A phenylalanine, with its broad, oily ring, sits on a strand near the start of the molybdopterin synthase sulfur carrier subunit from Alphaproteobacteria. This small protein was the target for a nanobody, the binder in everything that follows.

Target sequence: MKIIYFSWVRERIGINHEIINLPKDINNIEKLLDFLSHKGSGYKDALSNKKVLKFSVNFEFVDITHKIKNDDEIAIFPPVTGG

Starting nanobody: QVQLVQSGGGLVQAGGSLRLSCAASVRLSDIDVMGWYRQAPGKQRELVADIDRDGGTVYADSGKGRFTISRDNAKNTVYLQMNRLKPEDTAVYYCHAITFDGTLRRAWGQGTQVTVSS

The predicted pose of the binder on its target:
Amino acid sequence: MKIIYFSWVRERIGINHEIINLPKDINNIEKLLDFLSHKGSGYKDALSNKKVLKFSVNFEFVDITHKIKNDDEIAIFPPVTGG
Amino acid sequence: QVQLVQSGGGLVQAGGSLRLSCAASVRLSDIDVMGWYRQAPGKQRELVADIDRDGGTVYADSGKGRFTISRDNAKNTVYLQMNRLKPEDTAVYYCHAITFDGTLRRAWGQGTQVTVSS
Repeated sequence: MKIIYFSWVRERIGINHEIINLPKDINNIEKLLDFLSHKGSGYKDALSNKKVLKFSVNFEFVDITHKIKNDDEIAIFPPVTGG
Repeated sequence: QVQLVQSGGGLVQAGGSLRLSCAASVRLSDIDVMGWYRQAPGKQRELVADIDRDGGTVYADSGKGRFTISRDNAKNTVYLQMNRLKPEDTAVYYCHAITFDGTLRRAWGQGTQVTVSS
């Protein structure tokens, strides 16, 4: 699974993108965020307020309950303005 | 409307090397991520390598240790150096660019055939 981070999400995490092997028990974006949050303090800081974040799966905007699989591409970014 | 023009593919024997090029119609500083995907017949398009605006790189396991992605900001061009090529590297290689300017956009290059004979 490829994950792309934008704007202040990227700055807090410290990398623009990464590849992970998605654990089999993680099947939606909310569970993915919880998993990523355990990787370090920058991840926890960037991903803790889930309701301000925007998501895409394979370049289509989705909500936090959207199902995911290991060959998906995920983008995580804040709202564009005032967000 | 980023346009991507690819070059550098072709036919090579196993163990050989190729360098792919991808020229962008805009400055690389305006692009968040560039890189390559590949697609073999009957398979899904898969990531090969990406490079971001800050020079950070990501490599898929299939080419790790054999492939190197780099960029030349002055030429608006990204390069994929592919060494120790194997027949399983045979695919159409697609350059891509991702931009975010309030809207998430991806552009694809035209594709280039890489064929590795045994």

All structures and binding changes here came from a model's predictions of the interface, not from measurements. Each candidate made one or more swaps in the baseline, the best nanobody so far, and was compared with it. Residues are numbered sequentially along each chain, without an antibody numbering scheme, and CDR1, CDR2 and CDR3 are the nanobody's binding loops.

## Candidate 1: D52R, G56N, G102T

With D52R and G56N in CDR2 and G102T in CDR3, the nanobody was expected to be a weaker binder. The swaps reversed a charge and replaced two flexible glycines. Neither this candidate nor the starting design could be placed reliably on the target, so no contacts explained the result.

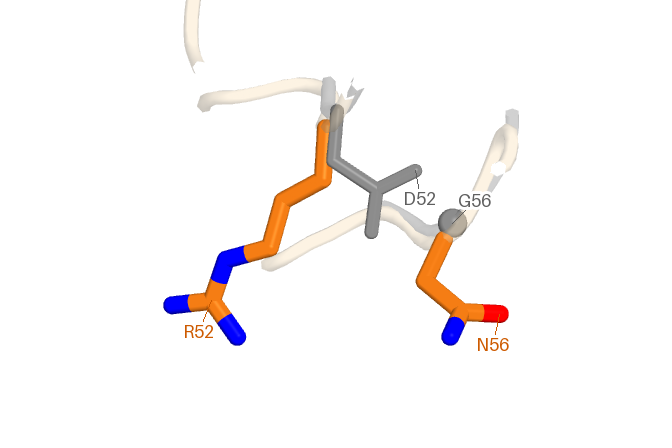
D52R and G56N, with the old binder laid onto the new pose: old side chains are gray, new ones orange, and target residues blue, though none is near enough to appear here. Only one of the repeated predictions is pictured each time, with dashes for its possible hydrogen bonds; a bond that most other predictions lack is treated as absent in the text.

## Candidate 2: D54N, L104V, R106K

D54N in CDR2, together with L104V and R106K in CDR3, was predicted to be deleterious. These swaps neutralized an acid, shortened a hydrophobic side chain and traded one positive residue for another. The binding position remained uncertain, as did the cause of the decline.

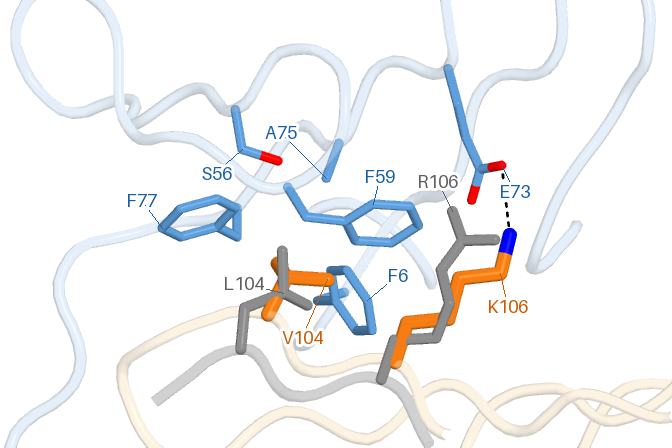
L104V and R106K, with target residues F6, S56, F59, E73, A75 and F77.

## Candidate 3: D54Q, V58T

The CDR2 pair D54Q and V58T was expected to give a weaker binder. One removed a negative charge and the other replaced a methyl group with a hydroxyl, but there was no dependable interface in which to read their effects.

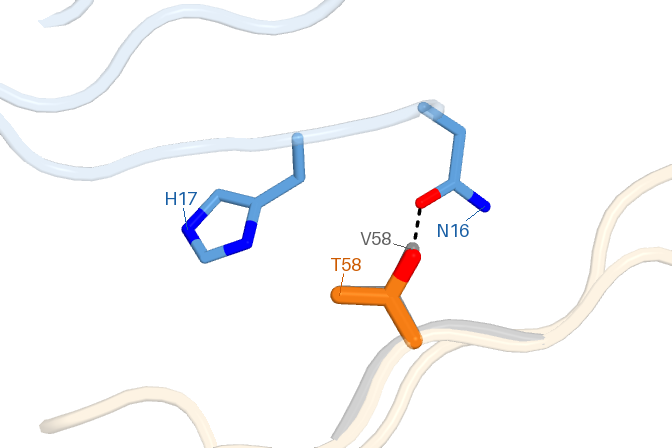
V58T near target N16 and H17, with the old binder laid onto the new pose.

## Candidate 4: F100R

On its own, F100R in CDR3 was predicted to be deleterious. Exchanging an aromatic ring for a flexible, charged chain may have cost useful hydrophobic surface, although the complex was too uncertain to show this.

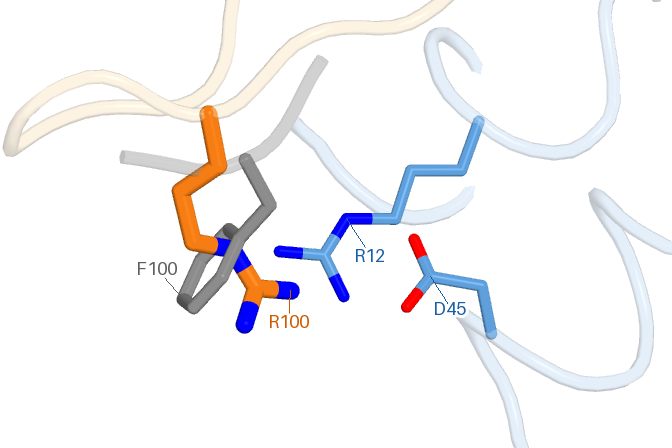
F100R with target R12 and D45, the old binder overlaid on the new pose.

## Candidate 5: G102I

The nanobody carrying G102I in CDR3 was expected to be a weaker binder. Isoleucine adds bulk and restricts the backbone, but without a settled pose neither effect could be blamed. The starting design was still the baseline.

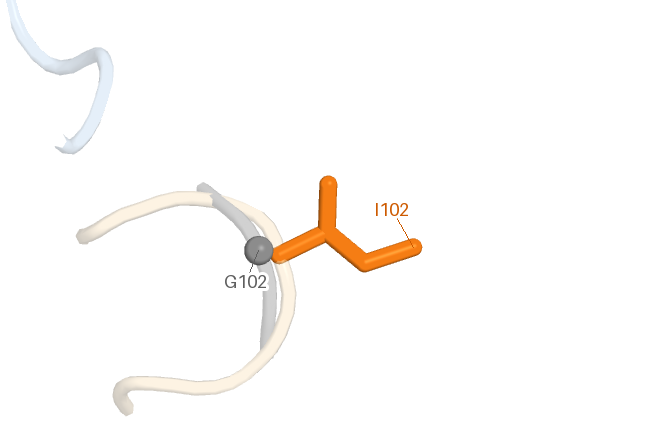
G102I, with the old binder laid onto the new pose and no target residue close enough to draw.

## Candidate 6: V33F

V33F in CDR1 was predicted to be highly beneficial. The nanobody now took a well-defined position, with its F33 ring resting against target I4, F6, N16 and H17.

Phenylalanine reaches farther than valine and offers a flat, nonpolar face, which suits the hydrocarbon side chains of target I4 and F6. That extra reach probably gave the binder an anchor on the target's strands. Since the swap came alone, the gain belonged to it, and this candidate became the baseline.

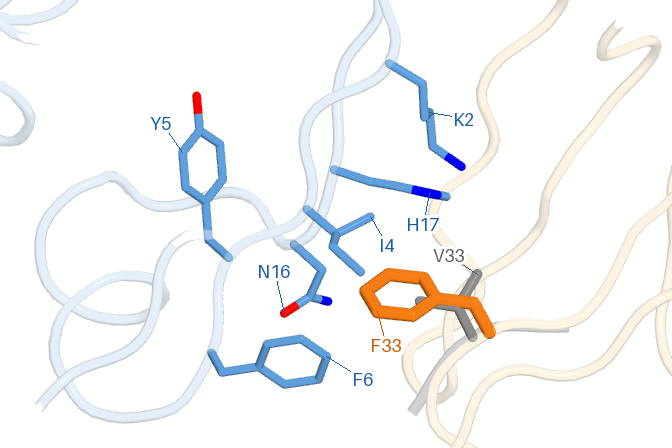
V33F among target residues K2, I4, Y5, F6, N16 and H17.

## Candidate 7: T57A, T103E, L104P

Combining T57A in CDR2 with T103E and L104P in CDR3 was expected to make a stronger binder. Binder position 57 only grazed target H17, before and after. E103 settled against target F61, whereas the threonine had made no lasting contact, and P104 met the same target rings as the leucine had: F6, F59 and F77.

Glutamate's longer chain may have supplied extra packing, while proline may have stiffened the loop without giving up its nonpolar contacts. Their contributions could not be separated, and all three swaps entered the baseline.

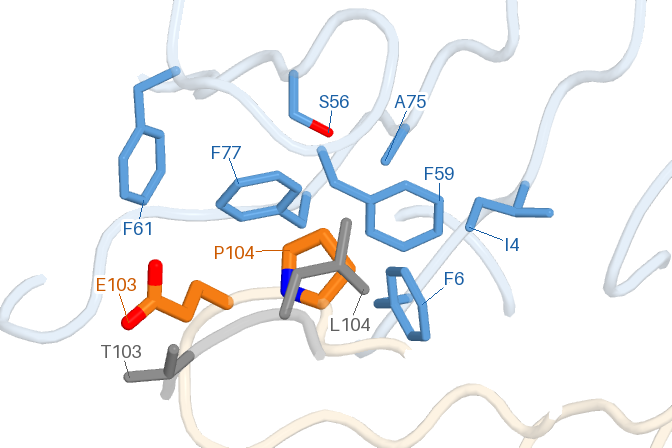
L104P and T103E, with target residues including F6, F59, F61 and F77.

## Candidate 8: D50E, V58I

D50E and V58I, both in CDR2, were predicted to be beneficial. Binder E50 kept the aspartate's packing against target K2 and H17 and its salt bridge to K2, and added a hydrogen bond to H17. Binder I58 retained the valine's contacts with target K2, H17 and I19 while also reaching E18.

Elsewhere, the binder's framework Y37 gained a hydrogen bond to target K2, and binder R106 came close to that lysine, a potentially unfavorable meeting of positive charges. Each swap added a carbon without changing chemical character, which suggested that the gain came from better reach. Both were carried forward.

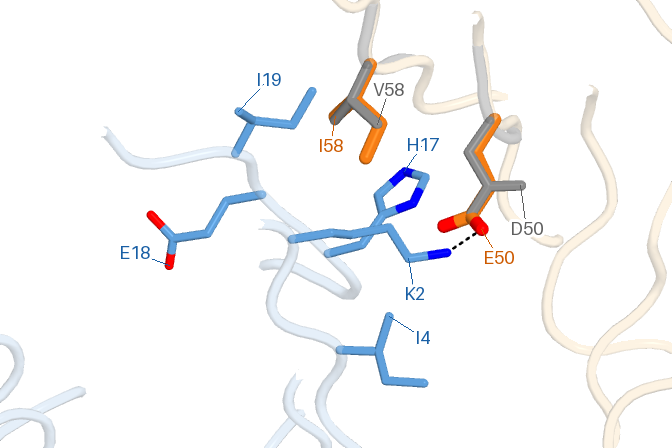
V58I and D50E beside target K2, I4, H17, E18 and I19.

## Candidate 9: D54S, G56L

A weaker binder was expected from D54S and G56L in CDR2. Binder D54 had formed a hydrogen bond with target N16, while the shorter serine held no consistent contact. L56 preserved the glycine's backbone hydrogen bond to target H17. The lost bond was a plausible cause, though replacing glycine could also have strained the loop. Neither swap was kept.

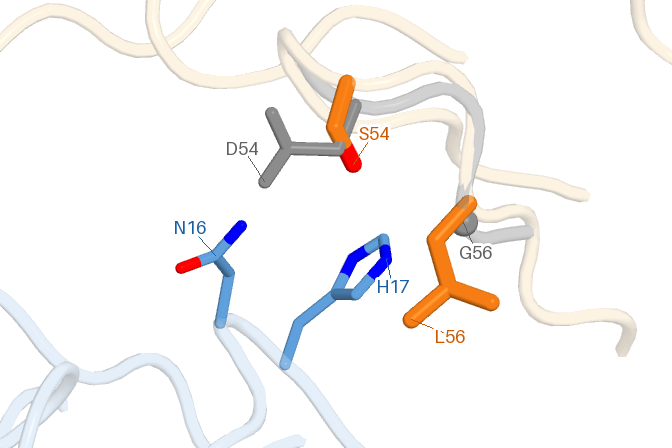
G56L and D54S next to target N16 and H17.

## Candidate 10: P104G

The CDR3 swap P104G was predicted to be strongly deleterious. Proline had nestled against target F6, F59 and F77, and with glycine the nanobody no longer had a reliable placement. Glycine offers no side chain to those rings and loosens the backbone, so the loop may have lost both packing and shape. P104 stayed.

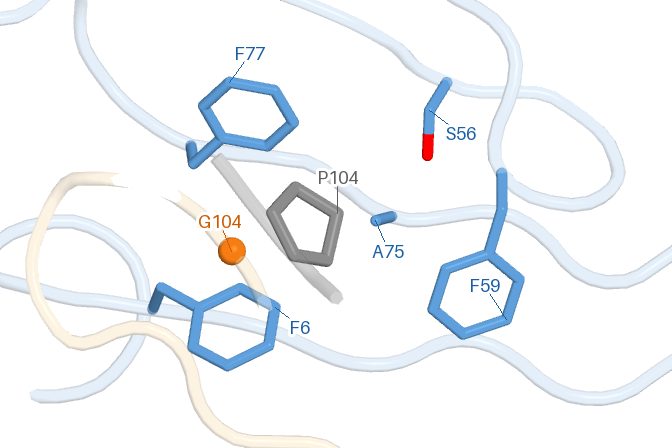
P104G laid onto the earlier design's pose, with target F6, S56, F59, A75 and F77.

## Candidate 11: E50D, I58V, T99I

With the CDR2 reversions E50D and I58V, plus T99I in CDR3, the design was expected to be a much weaker binder. Binder position 50 lost its hydrogen bond to target H17, and position 58 no longer reached target E18. Target K2 kept its salt bridge but lost the hydrogen bond from binder Y37, and was no longer close to binder R106.

This undid the contacts gained in candidate 8. Binder position 99 did not engage the target steadily with either side chain, so any added cost from T99I was not visible in the contacts. The baseline held.

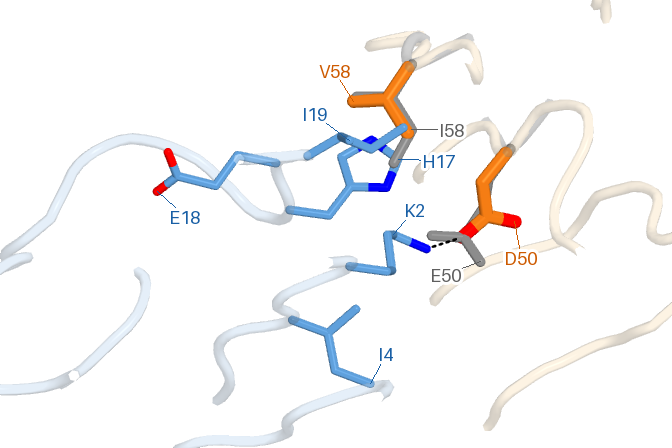
I58V and E50D with target K2, I4, H17, E18 and I19.

## Candidate 12: I98L

I98L in CDR3 was predicted to be severely deleterious. Isoleucine had touched both target I4 and F59, but leucine kept only F59. Binder R53 also ended up near the like-charged target R10.

Leucine and isoleucine have the same atoms and differ in where they branch. The result therefore suggested that this spot needed a particular shape as well as hydrophobicity, and I98 was retained.

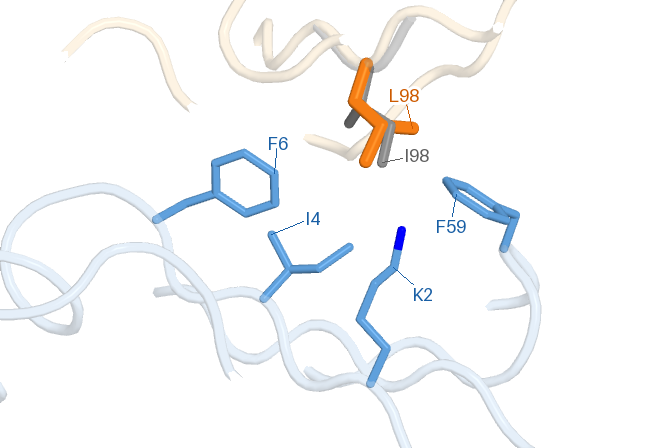
I98L among target K2, I4, F6 and F59.

## Candidate 13: F33V, F100Y, P104L

F33V in CDR1, with F100Y and P104L in CDR3, was expected to yield a far weaker binder. Binder V33 lost target I4 and F6 and merely brushed N16 and H17. Binder Y100 still lay against target F6 and F77, and L104 kept the proline's aromatic partners.

Other contacts shifted too. Binder D54 exchanged its hydrogen bond to target N16 for a salt bridge with target R10, while binder I58 and I98 lost target E18 and I4, respectively. Given candidate 6, removing the F33 ring was the likeliest cause, though the other swaps may have contributed. All three were dropped.

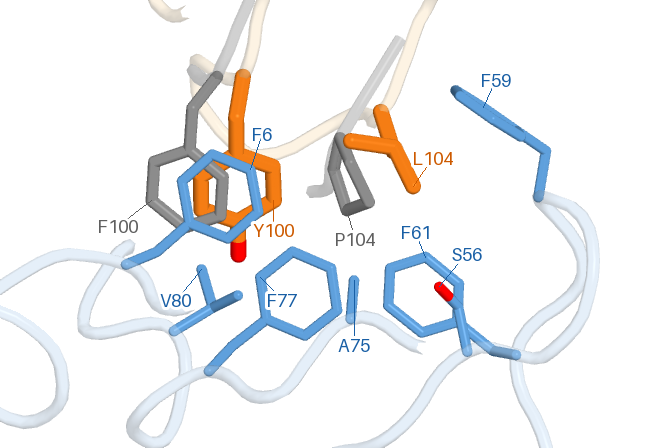
P104L and F100Y, with target residues including F6, F59, F61, F77 and V80.

## Candidate 14: I98F, R106Q

Together, I98F and R106Q in CDR3 were predicted to be highly deleterious. In the baseline, binder I98 fitted against target I4 and F59, and binder R106 leaned on target F59 while forming a salt bridge with E73. The candidate had no trustworthy pose and was discarded. The ring may have been too bulky, and neutral glutamine cannot form that salt bridge, so either swap could have been responsible.

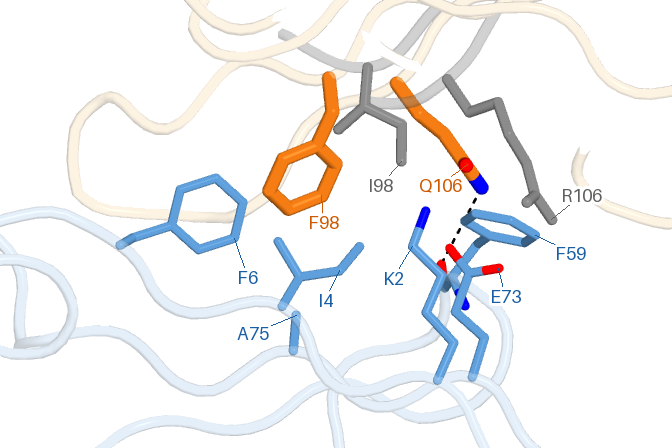
I98F and R106Q with target K2, I4, F6, F59, E73 and A75.

## Candidate 15: G102E

The design with G102E in CDR3 was expected to be a weaker binder. Glycine had only skimmed target F77 and V80, whereas glutamate packed against V80, so the contacts did not readily explain the loss. Earlier candidates with threonine or isoleucine here had also fallen behind, hinting that the loop favored glycine's backbone freedom. G102 remained.

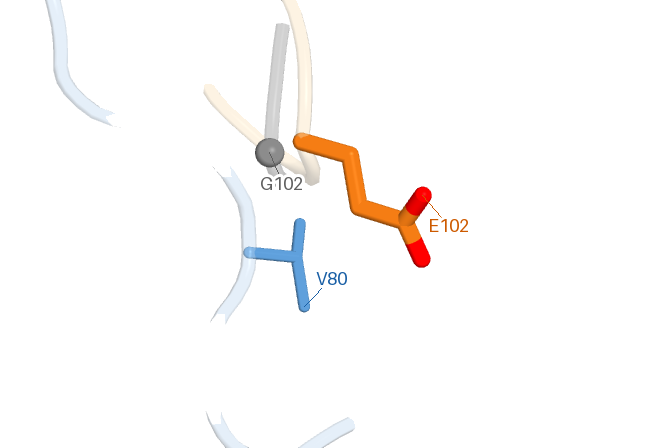
G102E beside target V80.

## Candidate 16: F33N, F100I, R106M

A much weaker binder was expected from F33N in CDR1 combined with F100I and R106M in CDR3. The swaps removed the binder rings that had flanked target F6, along with the positive charge that had paired with target E73. No clear binding position survived, and the damage could not be assigned to any one swap. The baseline was unchanged.

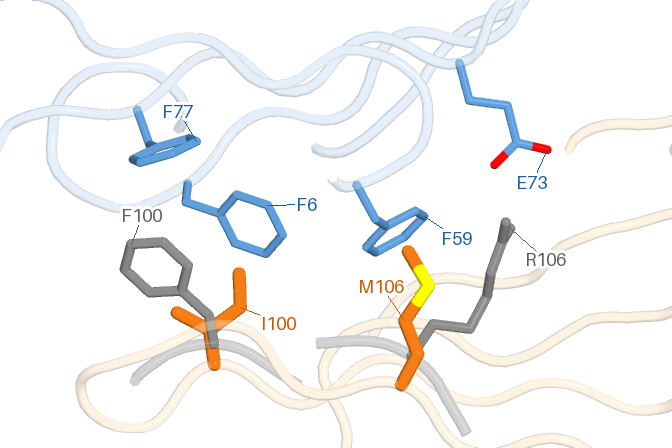
R106M and F100I laid onto the earlier design's pose, with target F6, F59, E73 and F77.

## Candidate 17: I98K

I98K in CDR3 was predicted to be strongly deleterious. The isoleucine's packing against target I4 and F59 gave way to an uncertain complex. A charged lysine was probably a poor match for that nonpolar patch, especially with target K2 nearby, and the swap was rejected.

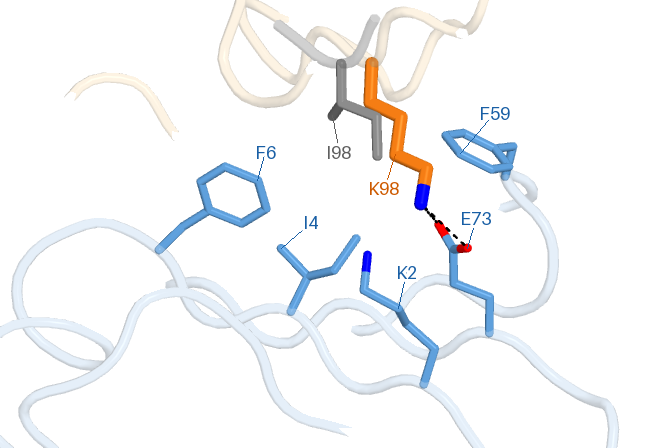
I98K with target K2, I4, F6, F59 and E73.

## The final design

The best design overall was candidate 8, carrying V33F, D50E, T57A, V58I, T103E and L104P. It had a confidently predicted interface and was expected to be a much stronger binder than the starting nanobody.

Final nanobody: QVQLVQSGGGLVQAGGSLRLSCAASVRLSDIDFMGWYRQAPGKQRELVAEIDRDGGAIYADSGKGRFTISRDNAKNTVYLQMNRLKPEDTAVYYCHAITFDGEPRRAWGQGTQVTVSS

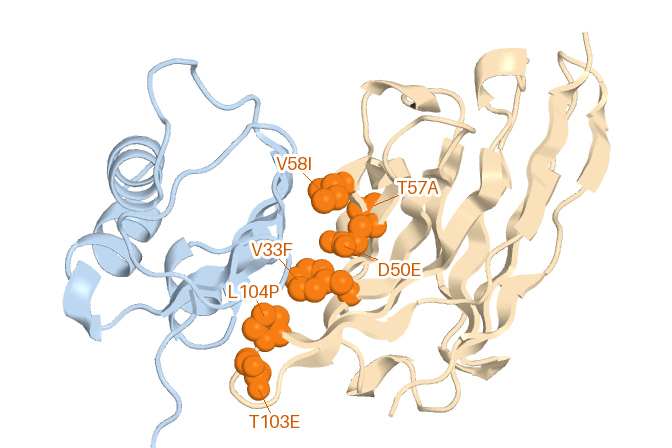
The whole final complex, with the target pale blue, the binder pale orange and the side chains that differ from the start as orange spheres.

## What this target wants from a binder

The predictions favored close hydrophobic packing over target I4, F6, F59 and F77. Phenylalanine at binder position 33 gave the clearest single gain. In CDR3, the preferred residues were isoleucine at 98 and proline at 104, with the F100 ring covering target F6 and F77. Binder E103 extended the contact to target F61, though it was never tested alone.

Around that core, the favored design had polar partners with enough reach: binder E50 for target K2 and H17, binder Y37 for target K2 and E73, and binder R106 for target E73. Binder D52 and D54 hydrogen-bonded to target N16, and binder D32 paired with target R10. Binder I58, which arrived together with E50, lay along the target strand from H17 to I19.

The predictions argued against shrinking binder position 33, changing the branching or adding charge at 98, putting glycine at 104, or replacing the glycine at 102. Removing the charge at binder position 54 or 106 also looked risky, although those swaps were only tried alongside others.